# Exploring a nanobody interface, substitution by substitution

The target was a putative Se/S carrier protein-like domain-containing protein from Oscillospiraceae.

Target sequence: MNDAYLMISFENTHSAIQTERLLEPHFKVATMPTLRTVTQSCGISLRLAAEDYELARKMVAESGLSPEMYAIYLVDSNKNVLELSK

Starting nanobody, numbered sequentially along the chain: QVQLQESGGGLVQPGGSLRLSCAASGLILSIRGIGWFRQAPGKEREFVAMIILVIDTTDYADSVKGRFTISRDNGKNTVYLQMDSLKPEDTAVYYCAAIKRFTNSPRDDEYYDSWGQGTQVTVSS

Modelled complex:
Amino acid sequence: MNDAYLMISFENTHSAIQTERLLEPHFKVATMPTLRTVTQSCGISLRLAAEDYELARKMVAESGLSPEMYAIYLVDSNKNVLELSK
Amino acid sequence: QVQLQESGGGLVQPGGSLRLSCAASGLILSIRGIGWFRQAPGKEREFVAMIILVIDTTDYADSVKGRFTISRDNGKNTVYLQMDSLKPEDTAVYYCAAIKRFTNSPRDDEYYDSWGQGTQVTVSS
């Protein structure tokens, strides 16, 4: 049973919405409140399955969104996070 | 509880190769990642490599990048460290360790909950 998931956090809501639209056709994407352990001004993040990391990371990187506008995390069942490479 | 056992250490000439294994048993579903650390005589234990098991993402210390490869068997509870192009400065006791929670400091041995007994790697003419 895989209880970990991917969270993508954003500097602003516009980037979150644009990225959601980019990823929705290819992945199961849900919005979620950004975890409080993440220092981020925008309160909305995207949740994906952990297994989607490599493809989702590549798509966001190729979308032209500036690297400083987002961060990618793994989240465990106790809401501990690990930041992943973009 | 998680139990870890290293194997595959030994004596090898410079430029040679070894493959270390870390077999996990016990509460293995609690493991988020496996790391390899090493300690040479008179030195502090240092990070070598780690793998996050849910997505097989890896990280390597700069001193071993390009020479060492961490991997695992599908369906088995074993993680491997393939060590190529070995140098005398790679001589150390190698430990595998398990981390049970994510952290933004996965190279810090303080976050690893379970440790193996170590296996000696000696690179010498």

Every structure and outcome here came from a computational prediction, not from an assay.

## Mutant 1: R32H, P106D

In the nanobody, Arg32 of CDR1 formed a salt bridge with target Asp3, while Pro106 of CDR3 rested against target Leu82. Predicted affinity after both substitutions stood far below that of the starting design. No reliable pose emerged. A charged aspartate may have been a poor neighbor for leucine, though histidine could share the blame.

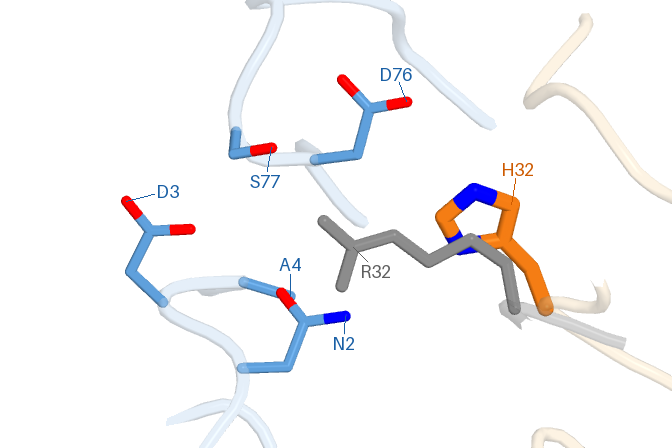
R32H near target Asp3 and Asp76, with the old side chain in gray, the new one in orange and target residues in blue. Only one of the repeated predictions is pictured each time, with dashes for its possible hydrogen bonds; the text follows the consensus of the predictions, so the two can differ.

## Mutant 2: R32H, R101T

Arg32 paired with target Asp3, and Arg101 in CDR3 grazed target Asp76 and Asn80. Replacing both sharply weakened modelled binding and left the placement uncertain. Losing two positive charges beside target aspartates may have been costly.

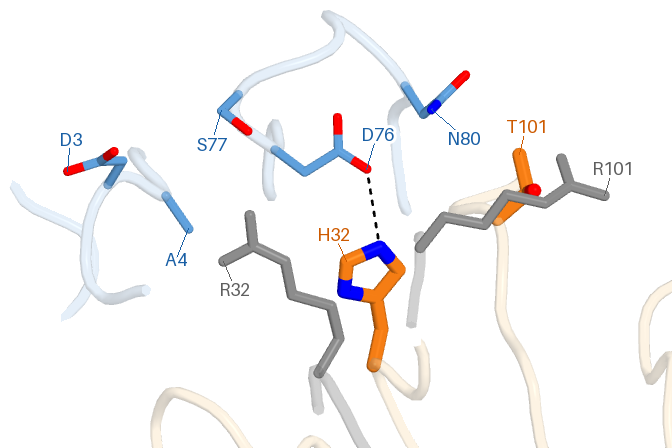
R32H and R101T with target Asp3, Asp76 and Asn80.

## Mutant 3: I55L, R101S

Ile55 in CDR2 nestled against target Ala50, Tyr53, Leu74 and Leu84, while Arg101 lay at the interface's edge. By the model's reckoning, this mutant was a much weaker binder than the working design, still the starting sequence. It had no dependable pose. Leucine's different branching might have fitted poorly, or the arginine mattered more than its light contacts suggested.

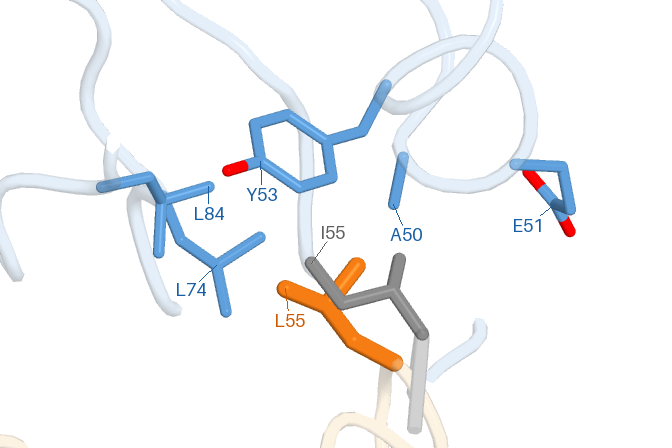
I55L among target Ala50, Tyr53, Leu74 and Leu84.

## Mutant 4: R32K, I55V, T57V

These substitutions altered Arg32's link to target Asp3, Ile55 on its hydrophobic patch, and CDR2's Thr57, which brushed target Leu84. Computed affinity stayed about level, and the working design was retained.

Lys32 lost the salt bridge and only skimmed target Met1 and Asp76. Val55 kept target Ala50 and Leu74, while Val57 took over Tyr53 and Leu84. Two valines apparently covered the surface that one isoleucine had.

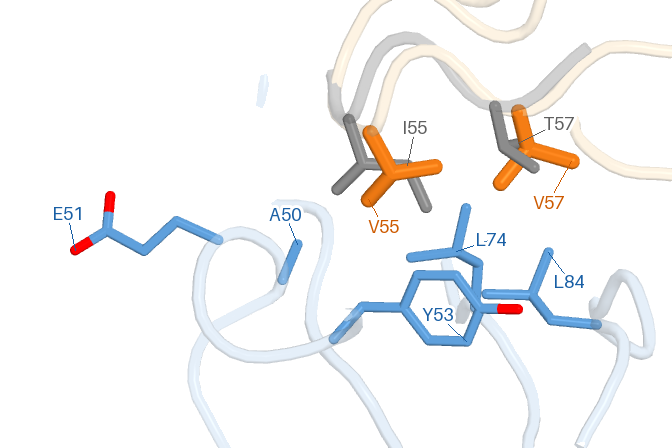
I55V and T57V beside target Ala50, Tyr53, Leu74 and Leu84.

## Mutant 5: T57S, R101W, F102Y

Thr57 and Arg101 touched the target only lightly. Phe102 in CDR3 lay against target Ala4, Leu74, Val75, Asp76, Asn80, Val81 and Leu82, with a backbone hydrogen bond to Asp76. These substitutions greatly weakened predicted binding, and the complex could not be modelled reliably. An added hydroxyl or a bulky tryptophan may have disturbed that snug site.

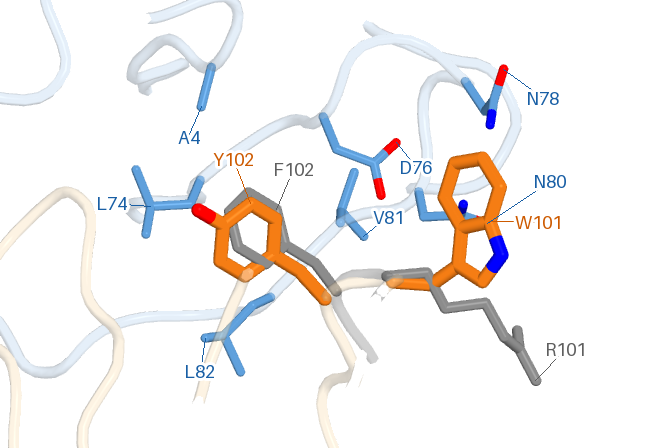
F102Y and R101W overlaid on the working design's pose, near target Leu74, Asp76 and Leu82.

## Mutant 6: R101H, F102S, N104S

Alongside peripheral Arg101 and closely packed Phe102, this mutant replaced CDR3's Asn104, which hydrogen-bonded to the backbone of target Glu83. The model rated it a far weaker binder and found no convincing pose. Serine probably could neither fill the ring's space nor match asparagine's reach.

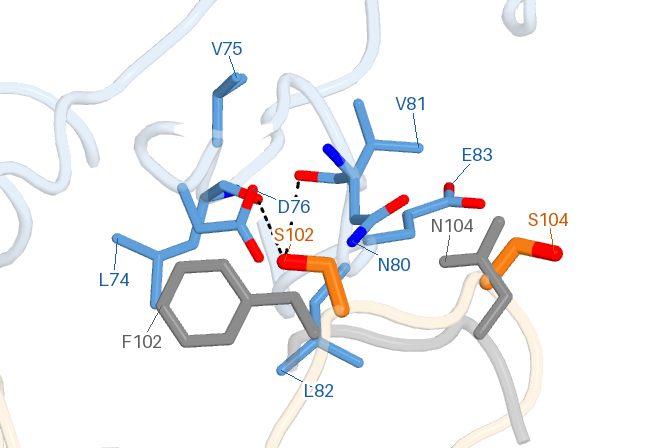
F102S and N104S along target Leu74, Asp76, Leu82 and Glu83.

## Mutant 7: I99M, K100F

Neither Ile99 nor Lys100, both in CDR3, made steady contact with the target. Predicted affinity after the substitutions rose above that of the working design, and both were carried forward. Met99 and Phe100 made no steady contact either, so contacts did not explain the gain. An effect on the loop's shape was one possibility.

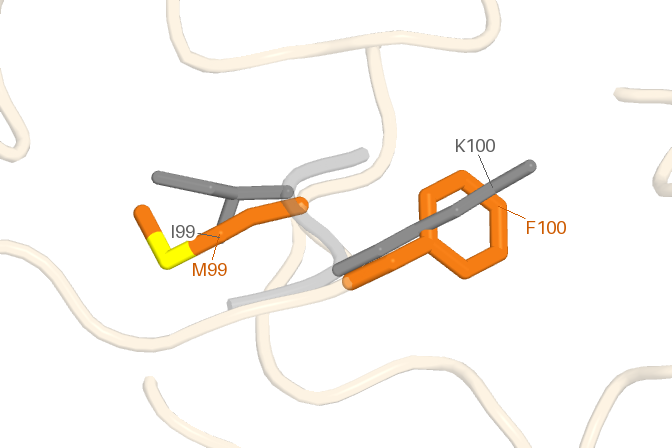
I99M and K100F, with no target residue close enough to draw.

## Mutant 8: R101H, T103I

Arg101 skirted target Asp76 and Asn80. CDR3's Thr103 lightly touched target Val81 and Leu82, and in the starting design had formed a backbone hydrogen bond with Val81. Changing the pair severely weakened computed binding, leaving no trustworthy pose. Both flanked Phe102 and may have helped position it.

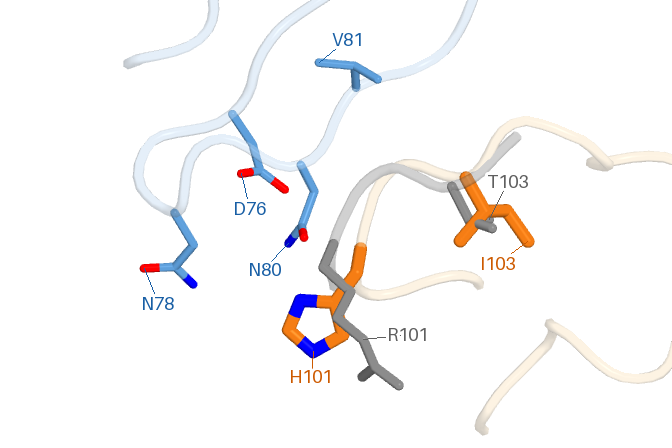
R101H and T103I near target Asp76, Asn80 and Val81.

## Mutant 9: L29S, R32L, P106V

Leu29 in CDR1 grazed target Met1, Arg32 bridged to target Asp3, and Pro106 leaned on target Leu82. By the model's reckoning, this mutant was a stronger binder, and it became the working design.

Ser29 still grazed Met1, Val106 met Leu82 only lightly, and Leu32 settled against target Asp76. The salt bridge was therefore dispensable in this combination. Exposed ion pairs compete with water, so nonpolar packing may have been a good trade, although no substitution was isolated.

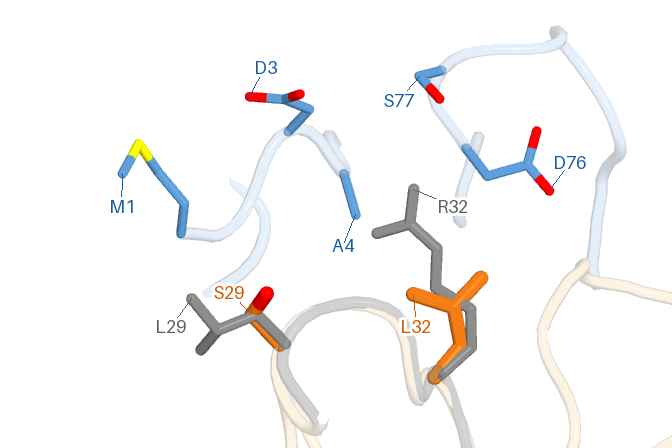
R32L and L29S near target Met1, Asp3 and Asp76.

## Mutant 10: G33I, T57K, F100I

In the working design, CDR1's Gly33, Thr57 and Phe100 all lacked steady target contacts. Modelled affinity climbed after these substitutions, and all three were kept.

Each new side chain just reached the target: Ile33 at Leu82, Lys57 at Tyr53 and Ser85, and Ile100 at Asp76. Binder Val106 also packed more closely on target Leu82. Several small additions around the rim plausibly added up.

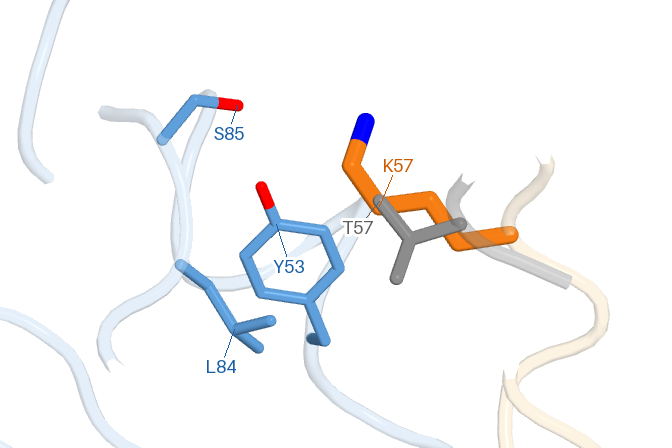
T57K beside target Tyr53, Leu84 and Ser85.

## Mutant 11: I52K, I55V, F102D

Ile52 in CDR2 pressed against target Leu82, while Ile55 and Phe102 covered neighboring patches that shared target Leu74. These substitutions drastically weakened predicted binding, with no credible pose. Val55 had been tolerated alongside Val57, so the likelier cause was placing charges on a hydrophobic surface, with the new aspartate also near target Asp76.

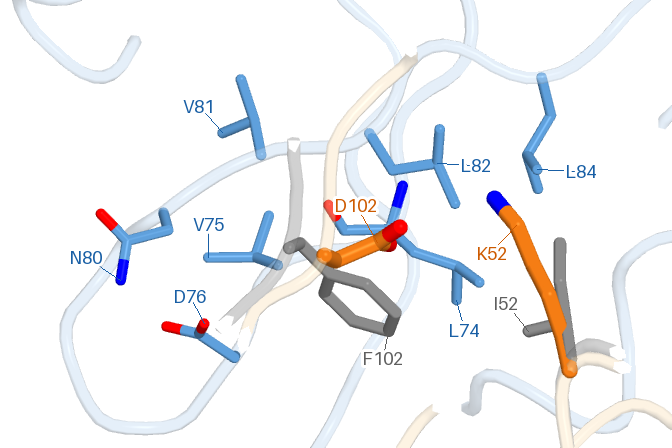
F102D and I52K overlaid on the working design's pose, near target Leu74, Asp76 and Leu82.

## Mutant 12: L32N, F102Y

Leu32 and Phe102 both packed against target Asp76, the ring also reaching Leu74, Leu82 and their neighbors. The model judged this mutant a much weaker binder than the working design.

Tyr102 kept the same partners and backbone hydrogen bond, while Asn32 only brushed Asp76. Lost packing at position 32 may have hurt, as may the cost of taking tyrosine's hydroxyl out of water.

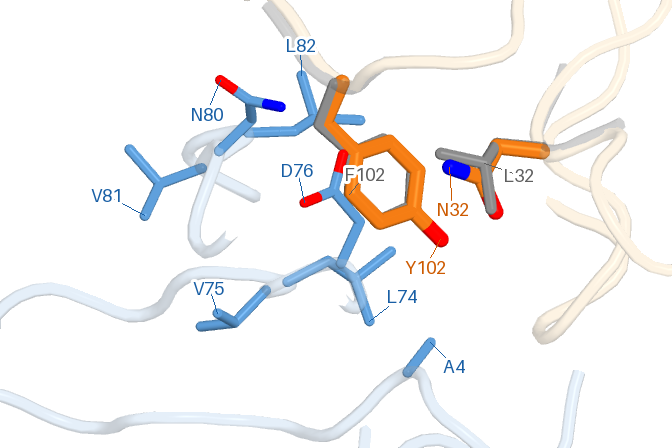
F102Y and L32N with target Ala4, Leu74, Asp76 and Leu82.

## Mutant 13: S29Y, I55P

Ser29 skimmed target Met1 and Asn2, and Ile55 sat on the patch around target Tyr53. Expected affinity after the substitutions fell far below the working design's, and the pose was unresolved. Proline may have bent CDR2 and shortened its reach, though the larger Tyr29 could also have interfered.

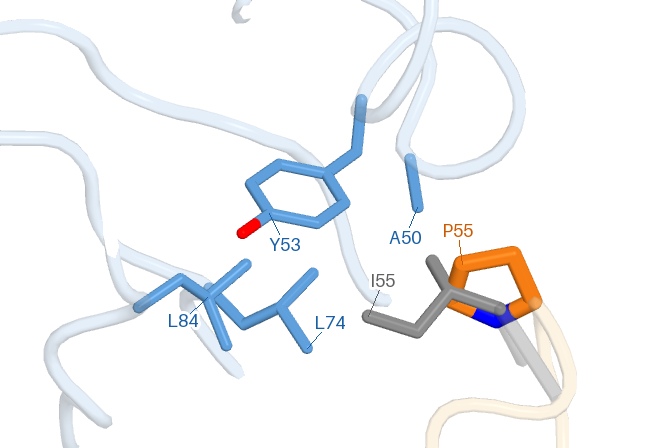
I55P overlaid on the working design's pose, among target Ala50, Tyr53, Leu74 and Leu84.

## Mutant 14: L32I, I100Y, F102Y

Leu32, Ile100 and Phe102 all met target Asp76, with Ile100 only just in reach. Replacing them greatly weakened modelled binding and gave no reliable placement. Every mutant carrying Tyr102 had fared badly, which cast suspicion on the hydroxyl, but crowding around Asp76 was also plausible.

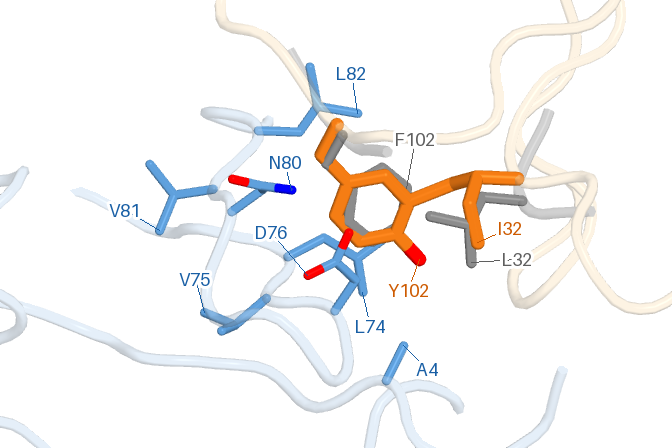
F102Y and L32I near target Leu74, Asp76 and Leu82.

## Mutant 15: I100V, R101Y, N104F

Ile100 and Arg101 lay lightly against target Asp76, and Asn104 bonded to the target's Glu83 backbone. This mutant was predicted to be a far weaker binder, with an uncertain pose. Phenylalanine's side chain could not supply that hydrogen bond, and losing Arg101 may have added to the damage.

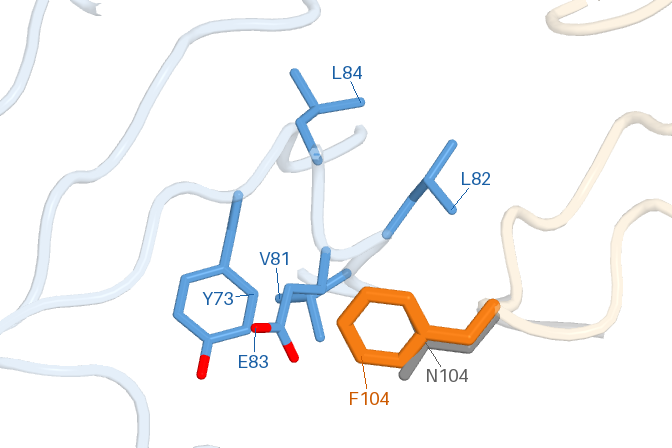
N104F overlaid on the working design's pose, beside target Val81, Leu82 and Glu83.

## Mutant 16: I33V, F102L, N104K

Ile33 brushed target Leu82, Phe102 filled its site beside target Leu74, and Asn104 held the target's Glu83 backbone. Computed affinity after these substitutions stood far below the working design's.

Val33 lost steady contact. Leu102 kept the backbone hydrogen bond but no longer packed on target Ala4 or Val81. Lys104 lost the bond to Glu83, merely grazing target Val81 and Leu82, and binder Ile55 slipped off target Leu74. The fit seemed to have loosened throughout.

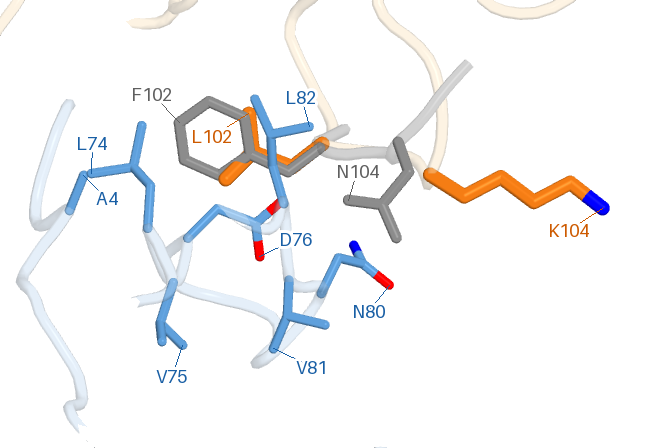
F102L and N104K with target Ala4, Leu74, Val81 and Leu82.

## What the target wants

Mutant 10 was the best design overall, with a confidently modelled interface and predicted binding far stronger than at the start. It carried L29S, R32L, G33I, T57K, I99M, K100I and P106V.

Final nanobody: QVQLQESGGGLVQPGGSLRLSCAASGLISSILIIGWFRQAPGKEREFVAMIILVIDKTDYADSVKGRFTISRDNGKNTVYLQMDSLKPEDTAVYYCAAMIRFTNSVRDDEYYDSWGQGTQVTVSS

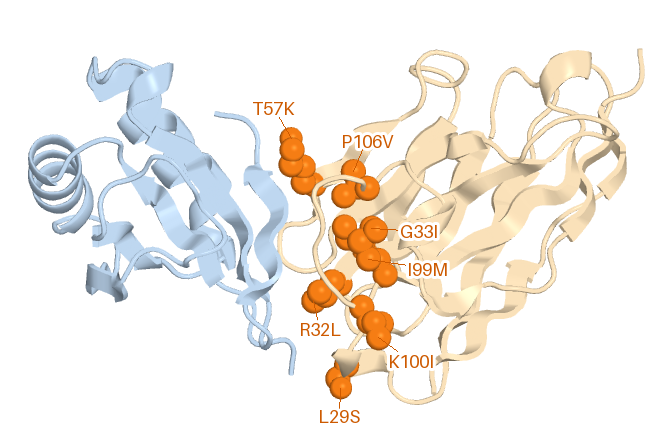
The final complex, with the target in pale blue, the binder in pale orange and side chains that differ from the start as orange spheres.

The predictions favored nonpolar cover for the target's strands and adjoining helix. Binder Phe102 was the centerpiece, its ring reaching target Ala4, Leu74, Val81 and Leu82 and its backbone bonding to Asp76. Binder Ile52 and Val106 covered target Leu82, while Val54 and Ile55 covered target Ala50 and Leu74, with Ile55 extending to Tyr53 and Leu84.

The predictions also favored binder Asn104 for its hydrogen bond to the target's Glu83 backbone, and Leu32 against target Asp76, with no need for a salt bridge to Asp3. Gains came from combined substitutions at or beyond the rim, leaving the core intact.

They argued against charges on the hydrophobic patch, proline at binder position 55, and replacing Phe102, Asn104 or even the lightly touching Arg101. Because every mutant combined substitutions, each of these warnings remained an inference.